The target is the transcriptional regulator LacI/GalR-like sensor domain-containing protein from Paracoccaceae.

Target sequence: MSQSYATDYTFDAGRAEMQRLLAAHPAEAYFCGDDLLAVGALSAIQDTGLTVPGDIGLIGLNDMEMSRWQNIGLTTIRQPVAAMIEAAIDLVVATIETPDRPPETRLFPCQVIERETLRRL

Starting minibinder: MKISDMTRKEAAKKILKFLSERVKSGELVIDDDGTIVVRIDLNDFFDDIMEALNFSGSKSELKEILKEIKEYYFGWDA

The two are predicted to dock like this:
């Protein structure tokens, strides 16, 4: 599974990148770094007559509203944004209060929201 | 970001929007069990927040705003 791009999270960017990938040897499935990228990719795949998930699978990120639409049905990943924001706030406050605190890395479990764009086993 | 030109409520909204976007830029990894997790490197995260948000405000003022965001967004007592 390949693709995650940070600088331009738009429908047009996702479509253009998938068009480029389809011109070569496309993978069996793609992770798109945002649901808008994934919907753009979906559009490009469907324009060629290939099927999602049958020929190519797609999984997006962040469970945006359009991922639930019946004609999209995008499988995606939901990040626990509220918990992440709360942790970020607590860290910044703690660092202001104790500037020499040691570095911290945190892991937050995500939830896969299964819909129609990725094959189930 | 310039806080002196806006109310504390307006500043809190902009800070919350920045935080919600910034936390999403964490790294997605798959652990040994196949669980998808997001990894946030809080060392750089603090520096990024301070650079983006604390251009002209005091650390004490930022702390107060962050505590108000936490109360407002999560409903907890400060």
């Amino acid at each position: 599974m390949s693709q995650s791009y940070a600088t331009d999270y738009t429908f047009d960017a996702g479509r253009a990148e998938m068009q480029r990938l389809l011109a070569a040897h496309p993978a069996e499935a793609y992770f798109c770094g945002d649901d808008l990228l994934a919907v753009g990719a979906l559009s490009a795949i469907q324009d060629t007559g290939l099927t999602v998930p049958g020929d190519i699978g797609l999984i997006g990120l962040n469970d945006m509203e359009m991922s639930r639409w019946q004609n999209i049905g995008l499988t995606t990943i939901r990040q626990p944004v509220a918990a992440m924001i709360e942790a970020a706030i607590d860290l910044v406050v703690a660092t202001i209060e104790t500037p020499d605190r040691p570095p911290e890395t945190r892991l937050f479990p995500c939830q896969v929201i299964e819909r129609e764009t990725l094959r189930r086993l | 970001m310039k806080i002196s030109d806006m109310t504390r409520k307006e500043a809190a909204k902009k800070i919350l929007k920045f935080l919600s976007e910034r936390v999403k830029s964490g790294e997605l990894v798959i652990d040994d069990d196949g669980t998808i997790v997001v990894r946030i490197d809080l060392n750089d995260f603090f520096d990024d927040i301070m650079e983006a948000l604390n251009f002209s405000g005091s650390k004490s003022e930022l702390k107060e705003i962050l505590k108000e965001i936490k109360e407002y967004y999560f409903g907890w007592d400060a």

All structures and effects on binding described here were computed, not measured.

## Mutant 1: S25H

The binder's Ser25, in helix 1, had no stable contact with the target. Replacing it with histidine was predicted to improve binding. His25 lay against target Tyr9 and hydrogen-bonded to Asp34, while binder Lys24 gained a backbone hydrogen bond to target Asn62. The larger polar ring probably bridged a gap that serine could not. This became the working design.

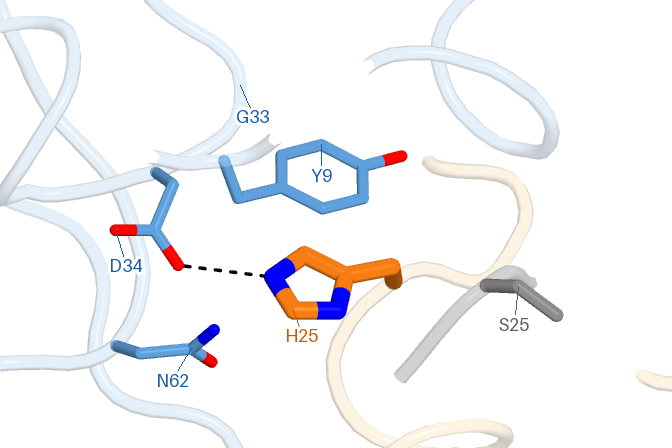
S25H near target Tyr9, Asp34 and Asn62, with the old side chain gray, the new one orange and target residues blue. Only one of the repeated predictions is pictured each time, with dashes for its possible hydrogen bonds; the text counts only contacts that most of the models share.

## Mutant 2: L42G, F46K

In binder helix 2, Leu42 touched target Leu91, Glu104 and Arg106, and Phe46 covered target Leu91, Val92 and Thr95. Predicted binding hardly changed, and the edits were not kept. Gly42 retained only its backbone hydrogen bond to target Glu104, and Lys46 touched only Thr95. The contacts do not explain why losing that packing cost so little.

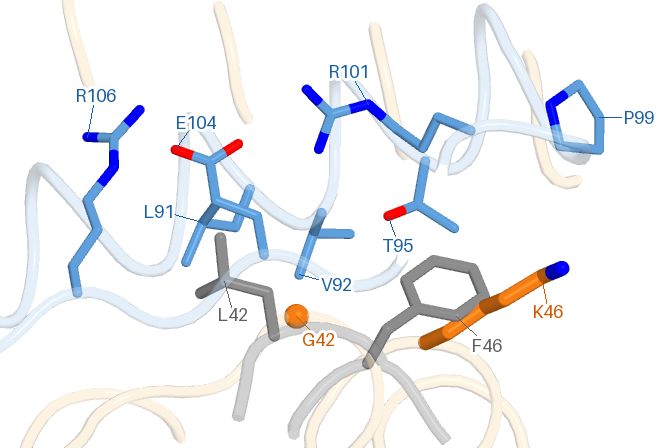
L42G and F46K with target Leu91, Val92, Thr95, Glu104 and Arg106.

## Mutant 3: R22N, H25Q, F46D

Binder Arg22 grazed target Tyr5, His25 engaged target Tyr9 and Asp34, and Phe46 covered target Leu91, Val92 and Thr95. Together, the edits were expected to reduce affinity. Neither Asn22 nor Gln25 held a contact, and Asp46 sat against target Ile96. Losing the histidine's interactions and putting a carboxylate on a nonpolar surface were both plausible costs.

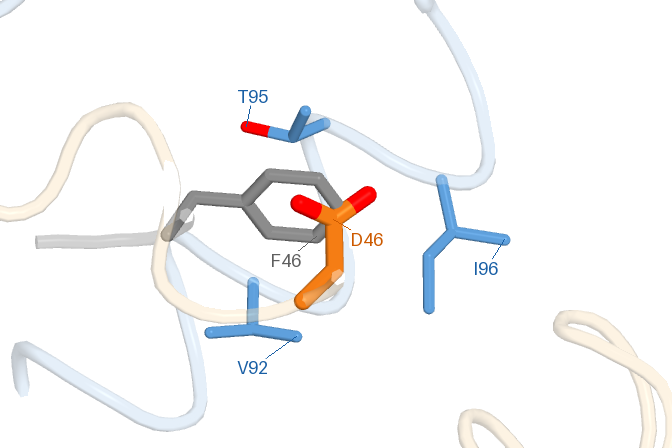
F46D with target Val92, Thr95 and Ile96, the old binder superimposed on the new pose.

## Mutant 4: L19E, F46K

Binder Leu19 rested on target Ile89, and Phe46 on target Leu91, Val92 and Thr95. Making both charged was predicted to impair binding. Glu19 shifted to target Ile85, while Lys46 lay along target Leu91 and Val92. Since F46K had been tolerated in mutant 2, glutamate among the isoleucines was the likelier problem, though it was not tested alone.

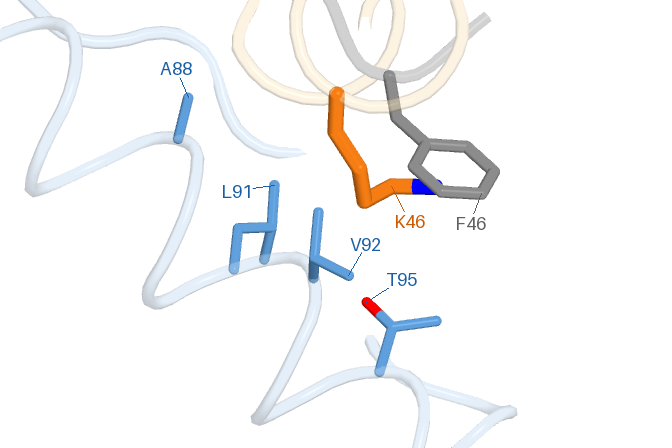
F46K with target Ala88, Leu91, Val92 and Thr95.

## Mutant 5: N43Q

Asn43, in binder helix 2, leaned on target Pro103. Lengthening it left expected affinity about the same, so the working design stood. Gln43 only brushed target Pro103 and Glu104, suggesting that this contact mattered little.

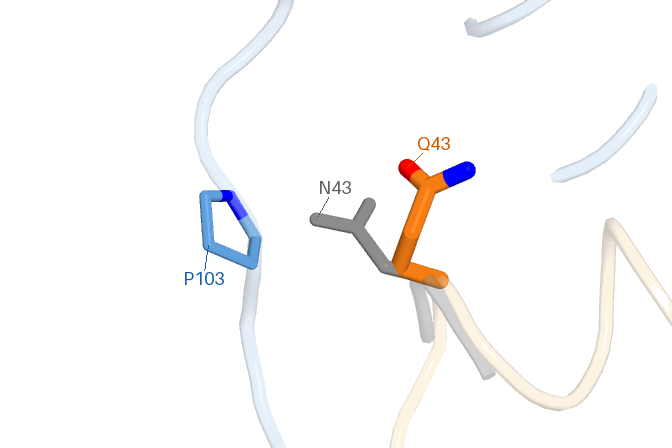
N43Q beside target Pro103.

## Mutant 6: H25R, I36V, I49T

Binder His25 met target Tyr9 and Asp34, Ile36 in strand 2 met target Ile77 and Cys110, and Ile49 met target Val92. This combination was predicted to impair binding. Val36 kept its partners and added target Val112, but Arg25 and Thr49 both disengaged. Either loss could have been responsible.

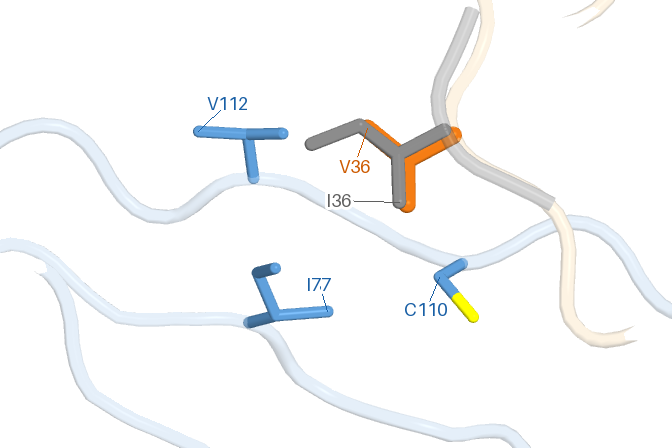
I36V with target Ile77, Cys110 and Val112.

## Mutant 7: L42A, N43Q

Binder Leu42 contacted target Leu91, Glu104 and Arg106, while Asn43 contacted target Pro103. The pair of edits was expected to enhance affinity and entered the working design. Ala42 kept target Leu91 and Glu104, including the backbone bond, and Gln43 skimmed target Thr95 and Pro99. Binder Phe45 now reached target Val92, and Phe46 and Lys59 reached target Ile96. As N43Q alone had been neutral, alanine, perhaps helped by glutamine, may have let helix 2 settle more snugly.

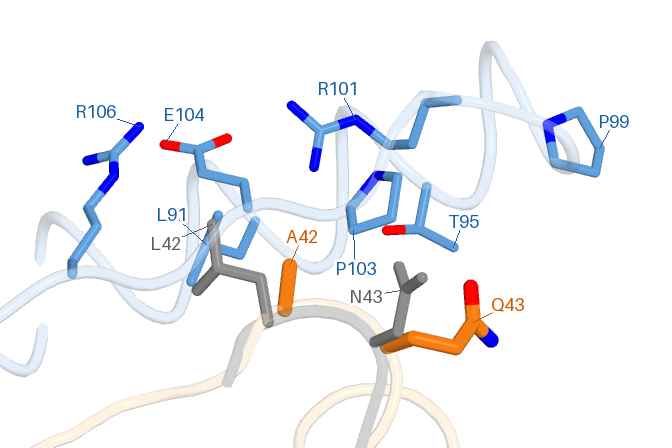
L42A and N43Q with target Leu91, Thr95, Pro99, Pro103, Glu104 and Arg106.

## Mutant 8: F46L, I69S, F74I

Binder Phe46 now spanned target Val92, Thr95 and Ile96. In helix 3, Ile69 touched target Ile89 and Phe74 touched target Glu86. Shrinking all three was expected to reduce affinity. Leu46 lost target Thr95, Ser69 scarcely reached Ile89, and Ile74 had no lasting partner. The backbone bond to target Glu104 also disappeared. Thinner coverage of the target helix was the likely cause.

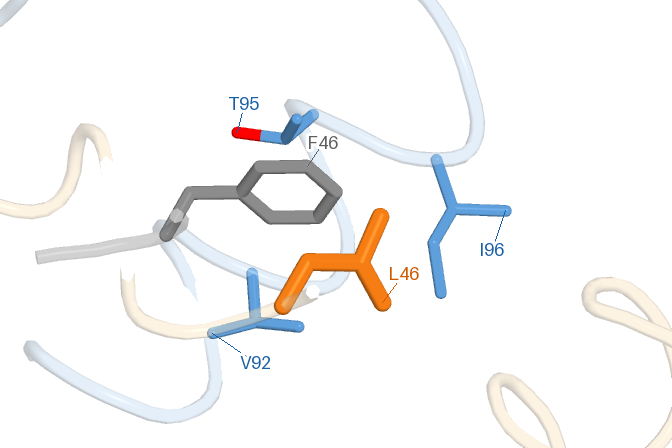
F46L with target Val92, Thr95 and Ile96.

## Mutant 9: K24E

Binder Lys24 made backbone hydrogen bonds to target Asn62 and Gln79 and lay against Asn62 and Val81. The charge reversal was predicted to impair binding. Glu24 kept target Gln79 and Val81 but lost Asn62 entirely. A negative charge may have been unwelcome here, with target Asp34 beside the next binder residue.

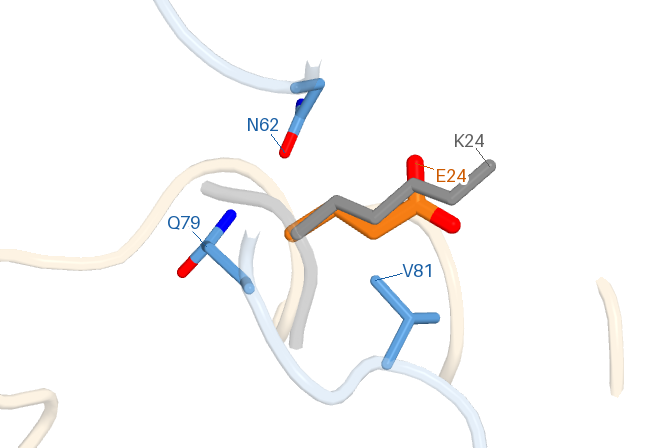
K24E with target Asn62, Gln79 and Val81.

## Mutant 10: I36L, I40V

In binder strand 2, Ile36 touched target Ile77 and Cys110, while Ile40 touched target Phe108 and paired with the Arg106 backbone. These edits were expected to reduce affinity. Leu36 kept the same partners and Val40 added target Met84 and Ala88, but binder Phe45 and Lys59 lost target Val92 and Ile96, respectively. Reshaping the strand's side chains may have disturbed the fit elsewhere.

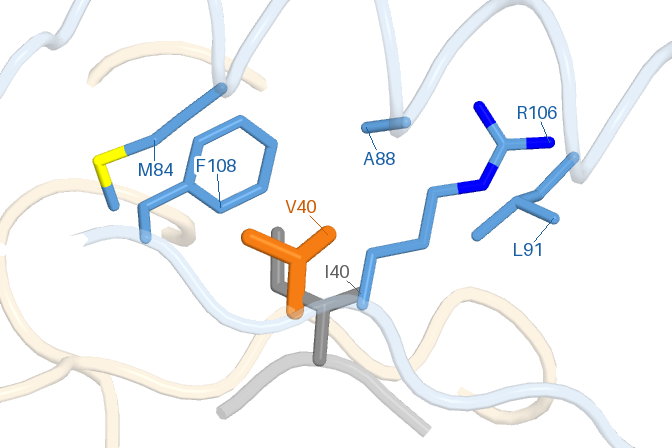
I40V with target Met84, Ala88, Arg106 and Phe108.

## Mutant 11: D77K

Asp77, in the binder's tail, had no regular target partner. Switching to lysine made no appreciable difference to predicted binding and was not retained. Lys77 likewise stayed off the target.

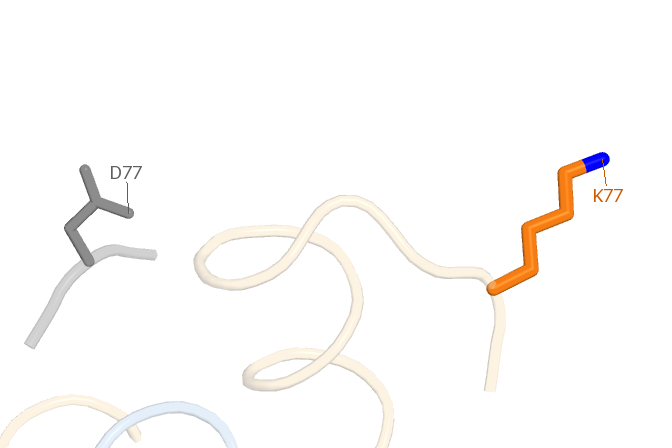
D77K, with the old binder overlaid on the new pose and no target residue near enough to draw.

## Mutant 12: R39Y, F46Y

Binder Arg39 lay across target Thr105 and Leu107, and Phe46 across target Val92, Thr95 and Ile96. With tyrosine at both, expected affinity was similar, and the working design stayed. Tyr39 kept the same partners, while Tyr46 lost target Val92. Gains and losses elsewhere may have balanced out.

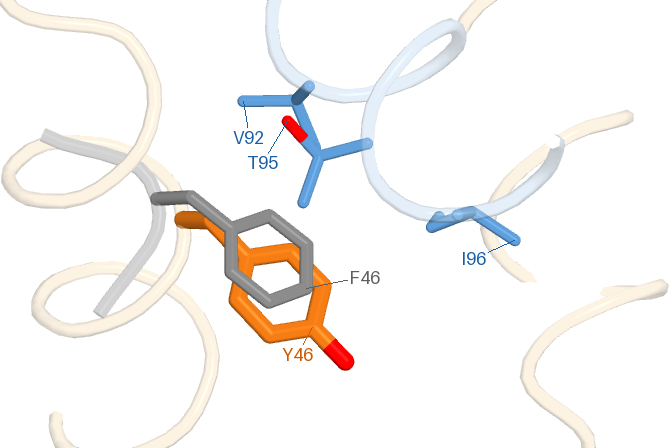
F46Y with target Val92, Thr95 and Ile96.

## Mutant 13: V23A, K59D

Binder Val23 touched target Met84, and Lys59 touched target Ile96. This mutant was predicted to impair binding. Both new residues kept those partners, so the contacts offered no clear explanation. Alanine may have buried less surface, or Asp59 may have been repelled by target Glu97.

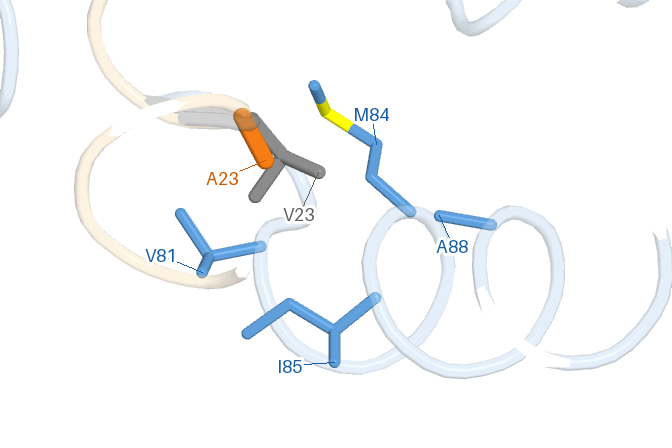
V23A with target Val81, Met84, Ile85 and Ala88.

## Mutant 14: A78N

The binder's terminal Ala78 made no persistent target contact. Asparagine was predicted to leave binding essentially unchanged and was not adopted. It found no partner either.

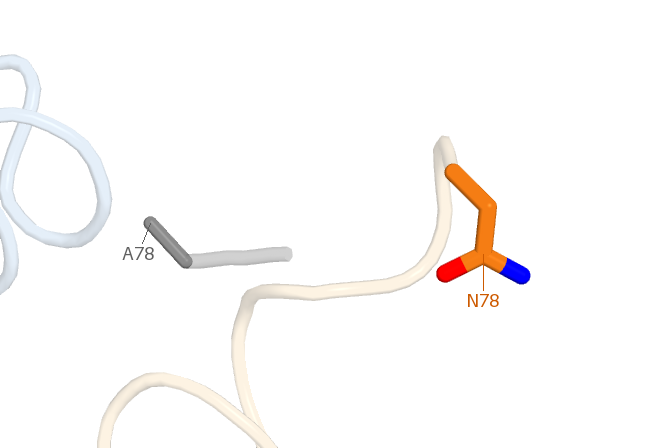
A78N, with the old binder superimposed on the new pose and no target residue within drawing range.

## Mutant 15: K24M, V38S, K59L

Binder Lys24 engaged target Asn62, Gln79 and Val81. Val38 touched target Gln79, Met84 and Cys110 and paired with the Phe108 backbone, while Lys59 touched target Ile96. The three edits were predicted to improve binding and were carried forward. Met24 preserved lysine's contacts, and Leu59 only grazed target Ile96. Ser38 kept target Met84 and the backbone pairing, and formed a hydrogen bond to Gln79. Giving that amide a polar partner may have helped, but this mutant did not isolate the effect.

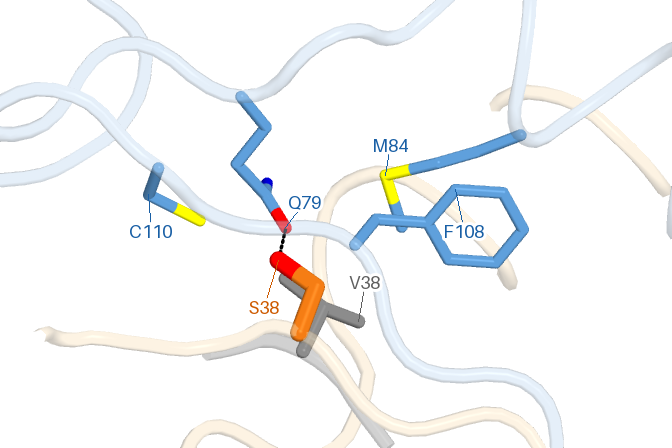
V38S with target Gln79, Met84, Phe108 and Cys110.

## Mutant 16: L19Q

Leu19, in binder helix 1, sat against target Ile89. Glutamine there was expected to reduce affinity. Gln19 made only glancing contact with target Ala88, Ile89 and Val92. As with glutamate earlier, a polar group seemed poorly suited to this hydrophobic patch.

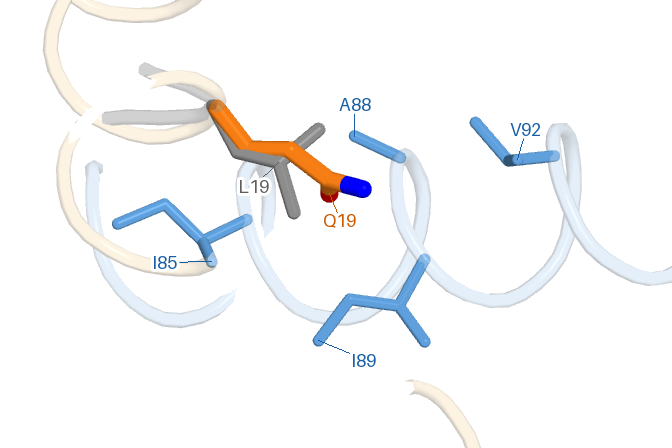
L19Q with target Ile85, Ala88, Ile89 and Val92.

## Mutant 17: V37I, Q43E, F45L

Binder Val37 touched target Leu107 and Phe108, Gln43 brushed target Thr95 and Pro99, and Phe45 covered target Ala88 and Val92. Predicted affinity stayed level, and none of the edits was kept. Ile37 held only target Leu107 and Glu43 disengaged, but Leu45 retained both partners, suggesting that a ring was not essential there.

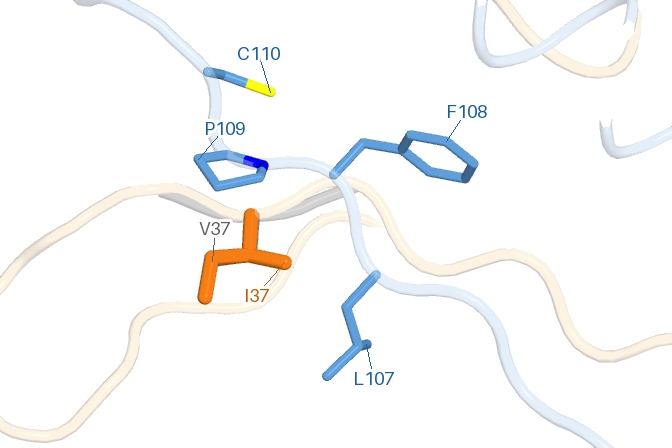
V37I with target Leu107, Phe108, Pro109 and Cys110.

## Mutant 18: V23A, F46L

Binder Val23 contacted target Met84 and Ile85, and Phe46 contacted target Val92, Thr95 and Ile96. Trimming both was predicted to impair binding. Ala23 lost target Ile85, and Leu46 lost target Thr95. Reduced packing was the probable cause, although neither edit was tested alone.

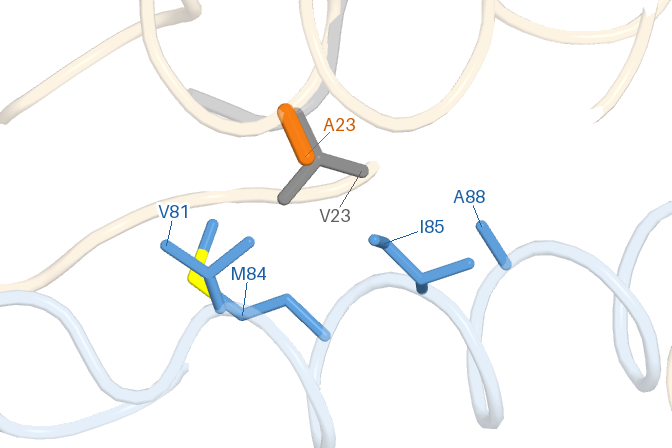
V23A beside target Val81, Met84, Ile85 and Ala88.

## Mutant 19: M24K

Binder Met24 made backbone hydrogen bonds to target Asn62 and Gln79 and touched Asn62 and Val81. Restoring lysine had little effect on expected affinity, so methionine stayed. The contacts were identical, suggesting that mutant 15 owed its gain to V38S, K59L or both.

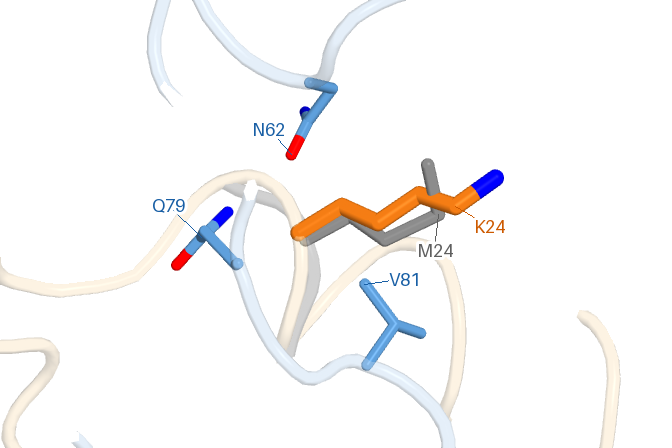
M24K with target Asn62, Gln79 and Val81.

## What the predictions favored

The best design was mutant 15, carrying K24M, S25H, V38S, L42A, N43Q and K59L. It was predicted to bind far better than the start, with a confidently modelled interface.

Final sequence: MKISDMTRKEAAKKILKFLSERVMHGELVIDDDGTIVSRIDAQDFFDDIMEALNFSGSLSELKEILKEIKEYYFGWDA

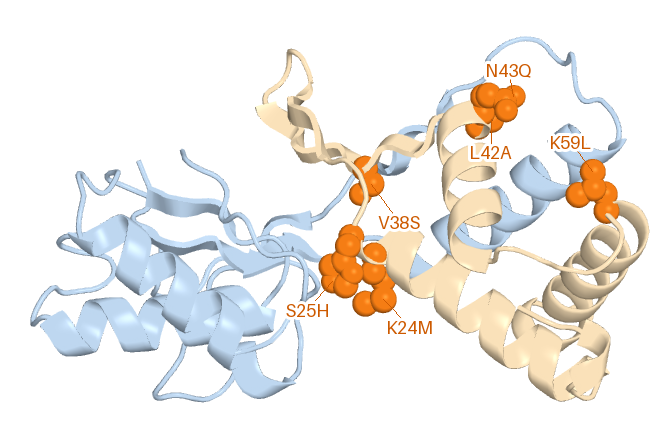
The final complex, with the target pale blue, the binder pale orange and side chains that differ from the start as orange spheres.

The predictions favored a binder whose residues 36, 38, 40 and 42 paired with the backbone of target Cys110, Phe108, Arg106 and Glu104. The best combination had isoleucines at 36 and 40, serine at 38 facing target Gln79, and a small alanine at 42.

The target helix from Met84 to Ile96 called for hydrophobic cover from binder Leu19, Val23, Phe45, Ile69 and Phe74, with an aromatic ring a good fit at 46. Alongside, binder Lys63 and Lys67 formed salt bridges with target Glu97, and Lys70 with target Asp90. Histidine was preferred at binder position 25, reaching target Tyr9 and Asp34, while either methionine or lysine served at 24.

The predictions argued against polar residues at binder position 19 and glutamate at 24. Less directly, they disfavored acids at 46 or 59 and smaller side chains at 23, 69 or 74. Edits to the binder's tail offered no predicted benefit.